Shaping a minibinder against a Neobacillus helix-turn-helix regulator

The starting design, an 86-residue minibinder, laid its second and third helices against a helix-turn-helix transcriptional regulator from Neobacillus. Nothing was tested in the laboratory: all structures and effects on binding were computed.

Target: MDYYSHLDFGKALKKLRKERNLSQEKLADLSGLDRSYISILERNLKLPSLYTILALATGLGIKASEFIMEMEKIQYLIE

Starting binder: SLEEAVEVFLERQRSPPSSPAAYRDFKRSMAELIDALEEPAAKAPSSASEAEEDELNRLFQRLLSAFVSVVVAFKRRERERRERES

The predicted pose of the binder on its target:
């Protein structure tokens, strides 16, 4: 199932990052990930694993559940 | 167990929430299960086998798939209900 076609993970990640005034490079540093990988995720080109979501949540200073709920908040139906 | 809790949650979603109150309870339960995955995932990297990491990720992916399905269906139903009432 391609569930990311219905919930915009990249948009949620970008929104959370920008709300905290973080560049992609800074978020990558805080999360222990590569900046290029942050870019790939924000463009919805790869599905993140649990461990990727946990790393991002740590870098953003939120819980993984809060990340998931942010996706729900910005979801809109793809017709 | 965590796996059992996930299975019970997933089985309950065969009758997806149809009211705002039930939808709120669904989201709370989802958040609790995601938070329950966080602790073993954080501890497991140093002591976990690849099999344990794969299992936690599989549980997460199943939860996320169900979450998406419920969210899409609920929001579509709410939009349709609003249109009928306007």

The binder's Phe60 and Phe67 covered a hydrophobic patch around the target's Leu50, Ile53, Ile68 and Met69. The binder's Tyr23, Lys27 and Lys75 surrounded target Glu72, while its Asp35 paired with target Lys63. Each step mutated the incumbent, the best binder so far, and was compared with it.

The first step changed tyrosine 23 to arginine, glutamate 38 to glutamine and valine 71 to glutamine, and was predicted to weaken binding. Arg23 formed a salt bridge with target Glu72, but Gln38 lost the hydrogen bond to the target's Ala64 backbone, and Gln71 left target Gln75. The new charge pair apparently could not offset the losses.

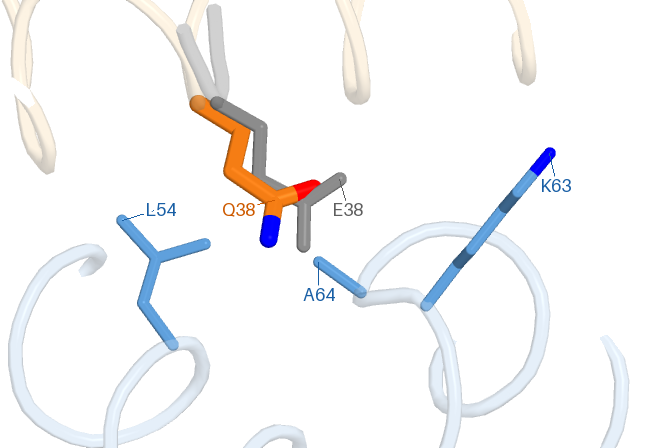
Glutamate 38 to glutamine near target Leu54, Lys63 and Ala64, with the old side chain gray, the new one orange and target residues blue. These views use one predicted model apiece and draw its polar contacts as dashes; only those that persist from model to model count as bonds in the text.

Next came methionine 30 to isoleucine, alanine 31 to lysine and leucine 64 to tyrosine. Predicted binding hardly moved. Ile30 still met target Met69, Lys31 reached target Ser65 and Met69, and Tyr64 traded target Tyr3 for Tyr4 and Met71. The broader contact brought no evident gain, and the incumbent stayed.

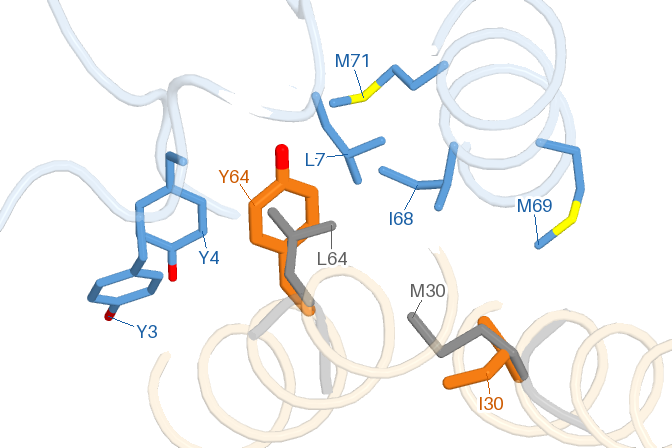
Leucine 64 to tyrosine and methionine 30 to isoleucine, with target Tyr3, Tyr4, Ile68, Met69 and Met71.

Changing phenylalanine 60 to histidine and phenylalanine 67 to asparagine was predicted to weaken binding greatly. His60 kept target Leu50 but lost Ile53 and Ile68. Asn67 exchanged extensive nonpolar contact for a hydrogen bond to target Glu72. Polar side chains probably covered the hydrophobic patch poorly.

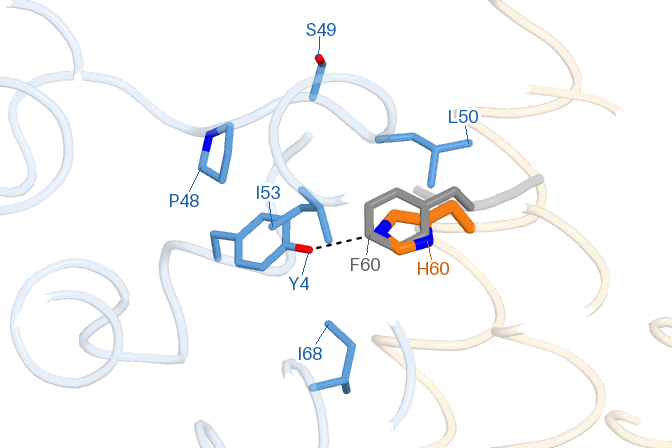
Phenylalanine 60 to histidine, with target Leu50, Ile53 and Ile68.

With leucine 56 to phenylalanine and asparagine 57 to phenylalanine, predicted binding weakened. Both rings reached target Leu54, but position 57 lost its hydrogen bond to the target's Leu50 backbone, and the binder's Ala41 and Glu53 left target Tyr51. The added bulk may have disturbed the fit.

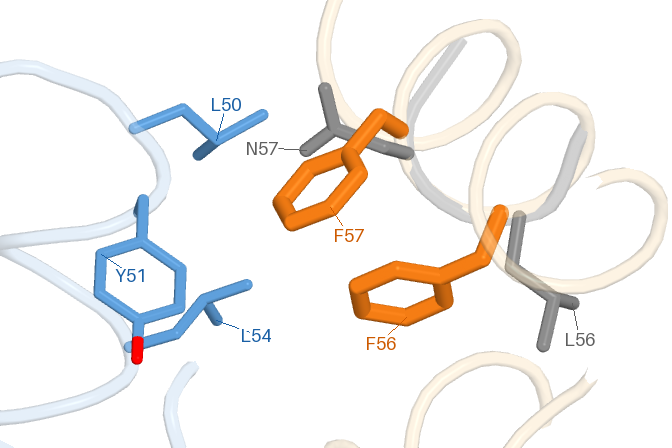
Asparagine 57 to phenylalanine and leucine 56 to phenylalanine near target Leu50, Tyr51 and Leu54, with the old binder overlaid on the new pose.

The fifth step, alanine 31 to tyrosine with phenylalanine 60 to valine, was predicted to weaken binding sharply. The complex could not be modelled reliably, so the new contacts were unknown. Valine may have been too short to span target Leu50, Ile53 and Ile68, though Tyr31 could also have interfered.

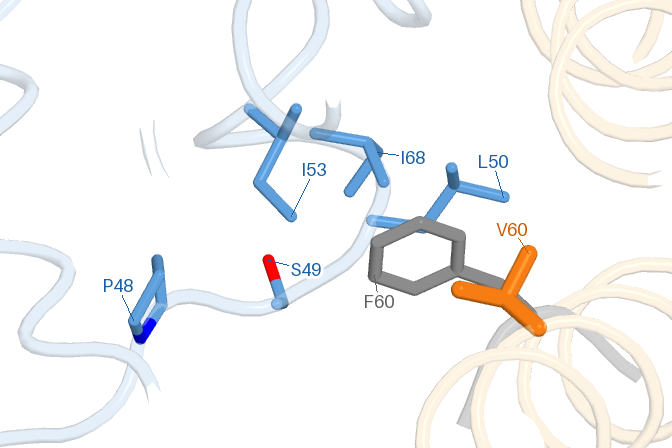
Phenylalanine 60 to valine, with target Leu50, Ile53 and Ile68.

Phenylalanine 60 to asparagine and arginine 79 to histidine were predicted to weaken binding severely. Asn60 retained only target Leu50, His79 lost a faint touch on target Leu77, and the binder's Lys27 lost its salt bridge to target Glu72. Phe60 was the likeliest common thread in the large predicted losses, although it was never mutated alone.

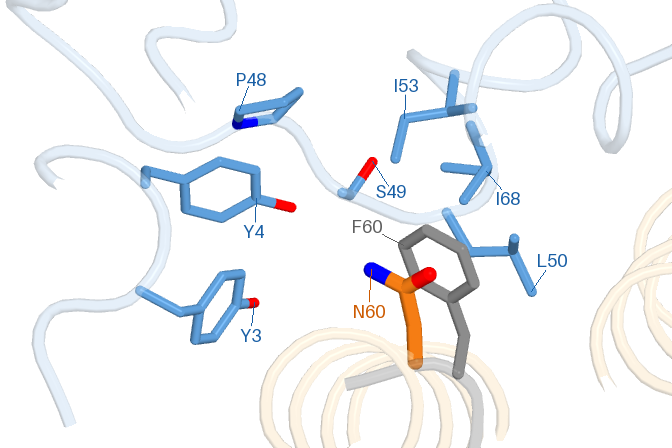
Phenylalanine 60 to asparagine, with target Leu50, Ile53 and Ile68.

The seventh step combined alanine 41 to glycine, leucine 64 to phenylalanine and valine 72 to isoleucine. The model predicted weaker binding. Phe64 added target Tyr4, Leu7 and Met71, and Ile72 kept target His6. However, Gly41 left target Tyr51 and the binder's Val68 left target His6. The contacts did not single out a cause.

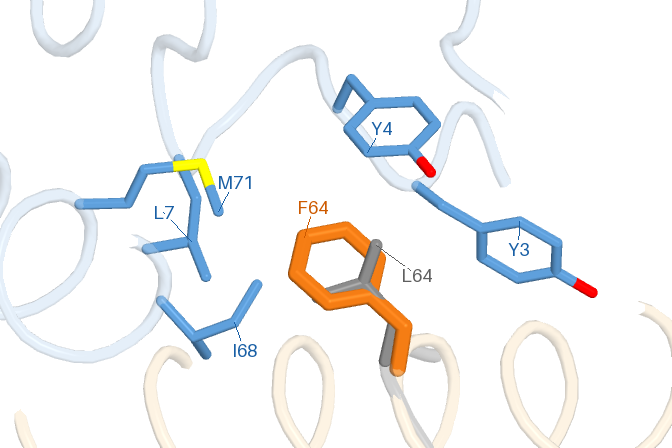
Leucine 64 to phenylalanine, with target Tyr3, Tyr4, Leu7, Ile68 and Met71.

Glutamate 52 to serine with valine 71 to leucine left predicted binding about level. Position 52 stayed clear of the target, while Leu71 kept target Glu72 and dropped Gln75. Gains and losses elsewhere seemed to cancel, and neither mutation was kept.

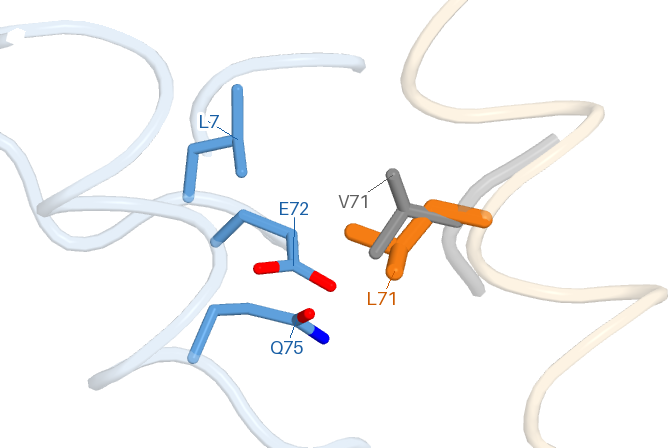
Valine 71 to leucine, with target Leu7, Glu72 and Gln75.

Then came glutamate 38 to arginine, leucine 56 to isoleucine and lysine 75 to methionine, with little predicted effect. Arg38 lost the bond to the target's Ala64 backbone, and Ile56 remained marginal. Met75 gave up the salt bridge to target Glu72 but lay along target Gln75, Tyr76 and Glu79, perhaps compensating. The starting design remained the incumbent.

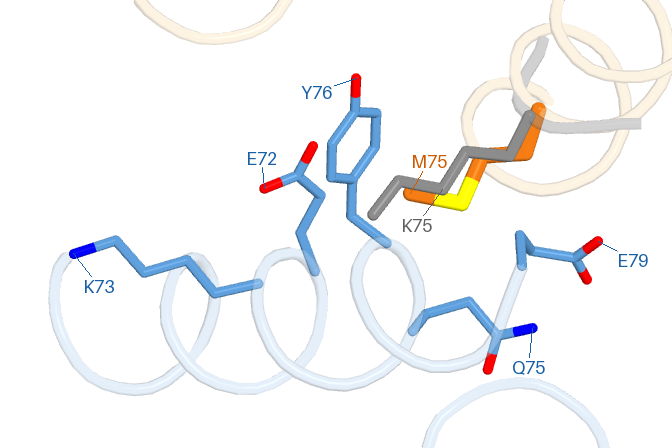
Lysine 75 to methionine, with target Glu72, Gln75, Tyr76 and Glu79.

The tenth step, alanine 42 to arginine with alanine 44 to methionine, was predicted to strengthen binding. Neither alanine had held the target. Arg42, on the second helix, now rested against target Leu54 and hydrogen-bonded to its backbone and to target Thr58. Met44, in a loop, only brushed target Tyr51. Arginine's reach and hydrogen-bond donors offered the likelier explanation, though the mutations were not separated. Both were carried forward.

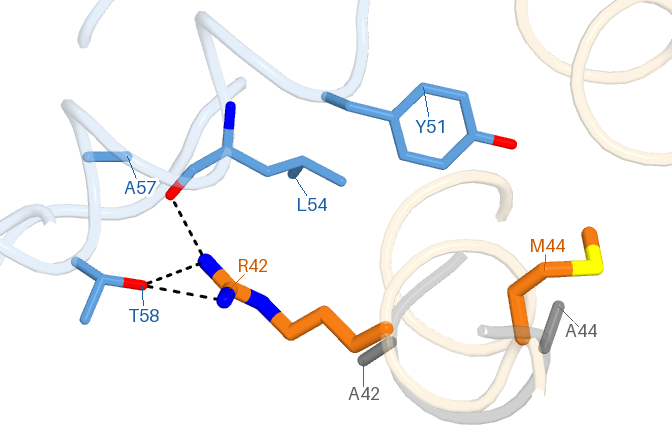
Alanine 42 to arginine and alanine 44 to methionine, with target Tyr51, Leu54 and Thr58.

Alanine 31 to threonine, proline 40 to glutamine and serine 69 to arginine followed, and predicted binding strengthened. Thr31 settled against target Ser65, which alanine had only grazed, and the binder's Ile34 gained target Ile68. Gln40 and Arg69 made no lasting contact, although removing a proline might have steadied the second helix. Credit could not be divided, and all three entered the incumbent.

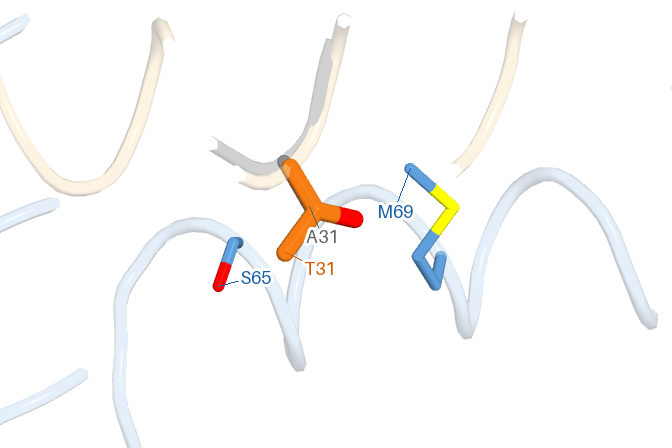
Alanine 31 to threonine, with target Ser65 and Met69.

Tyrosine 23 to phenylalanine, arginine 42 to glutamate and lysine 75 to arginine were together predicted to weaken binding. Phe23 lacked the hydroxyl that had bonded to target Glu72, and Glu42 lost hold of target Leu54 and Thr58. Arg75 bonded to the target's backbone but lost the Glu72 salt bridge. Any of these losses could have contributed.

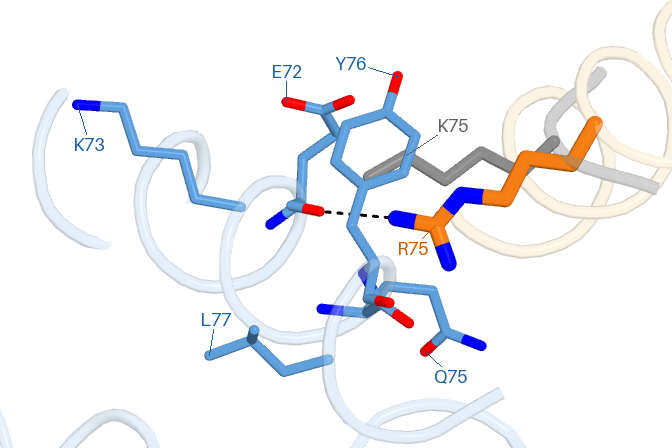
Lysine 75 to arginine, with target Glu72, Gln75 and Tyr76.

The thirteenth step made isoleucine 34 to methionine, alanine 41 to glycine and proline 45 to leucine. Predicted binding was essentially unchanged. Met34 kept target Ser65 and Ile68 but not Ala64, Gly41 stayed marginal, and Leu45 reached target Tyr51 from the loop. These exchanges apparently balanced, and the incumbent stood.

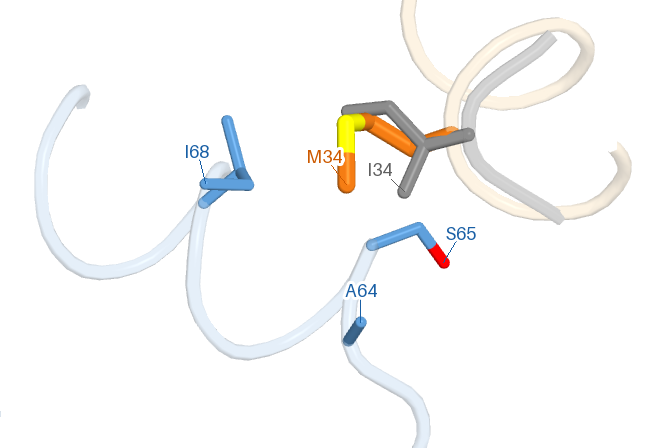
Isoleucine 34 to methionine, with target Ala64, Ser65 and Ile68.

Pairing lysine 27 to leucine with isoleucine 34 to methionine made little difference to predicted binding. Met34 again let go of target Ala64. Leu27 preserved contact with target Met69 and Glu72 without the salt bridge, suggesting that this charge was dispensable here. Neither mutation was adopted.

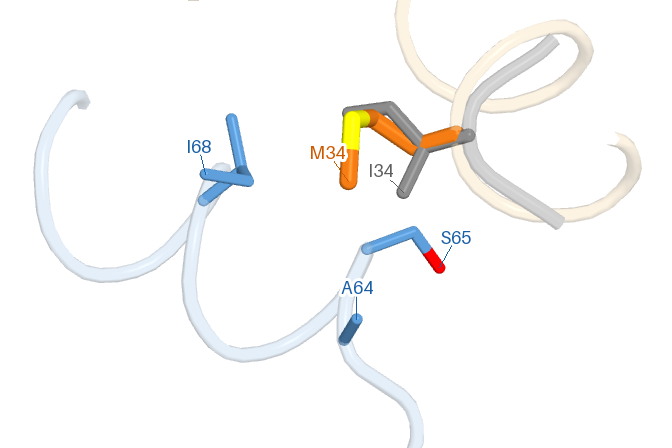
Isoleucine 34 to methionine in the Leu27 variant, with target Ala64, Ser65 and Ile68.

Tyrosine 23 to valine with leucine 56 to glycine was predicted to weaken binding markedly. Val23 lost both the hydrogen bond and the contact with target Glu72, and the binder's Met30 left target Met69. Gly56, like leucine, only skimmed target Leu50 and Tyr51, but its flexibility may have destabilized the third helix.

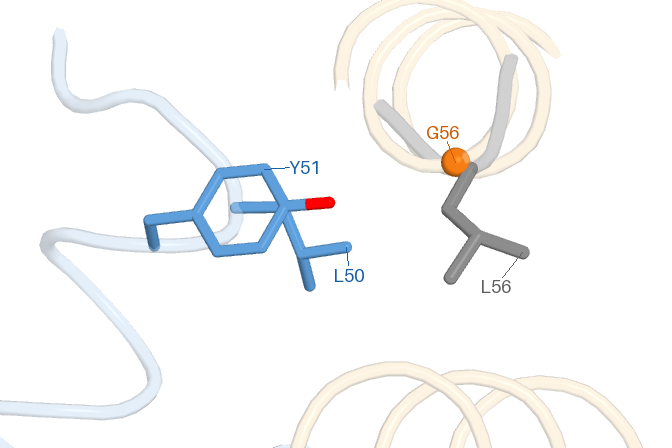
Leucine 56 to glycine, with target Leu50 and Tyr51.

After arginine 42 to glutamine, leucine 64 to glutamine and arginine 76 to tyrosine, predicted binding weakened. The shorter Gln42 no longer held target Leu54 or Thr58. Gln64 swapped faint contact with target Ile68 and Met71 for Leu47, and Tyr76 found no steady partner. The result again suggested a role for Arg42, without isolating it.

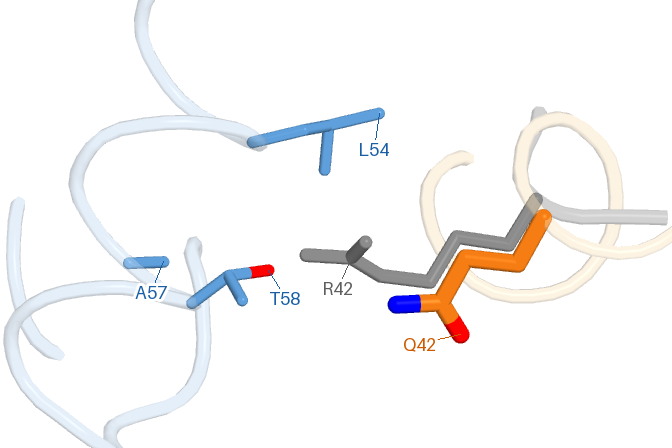
Arginine 42 to glutamine, with target Leu54, Ala57 and Thr58.

The best design came from the eleventh step and carried Thr31, Gln40, Arg42, Met44 and Arg69. Its interface was modelled with confidence, and it was predicted to bind far more strongly than the start.

Final binder: SLEEAVEVFLERQRSPPSSPAAYRDFKRSMTELIDALEEQARKMPSSASEAEEDELNRLFQRLLSAFVRVVVAFKRRERERRERES

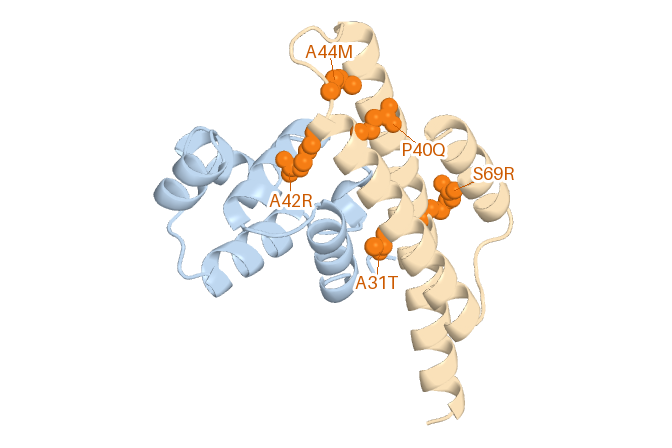
The final complex, with the target pale blue, the binder pale orange and side chains that differ from the start as orange spheres.

The predictions favored a hydrophobic center with polar anchors around it. In the center, they favored phenylalanine at binder position 60, over target Leu50, Ile53 and Ile68, and, on thinner evidence, at 67, over target Leu7, Ile68 and Met69. Around it, they favored binder Arg42 reaching target Leu54 and Thr58, Tyr23 bonding to target Glu72, and Asn57 bonding to the target's Leu50 backbone. Compact Thr31 suited target Ser65, while binder positions 27, 34 and 75 tolerated some nonpolar replacements.

Since mutations always came in groups, each preference remained an inference. The predictions argued against small or polar side chains at binder position 60, shorter ones at 42, loss of the tyrosine at 23, and paired rings or a glycine around 56 and 57. Variants with a ring at 64 touched more of the target without any predicted gain in binding.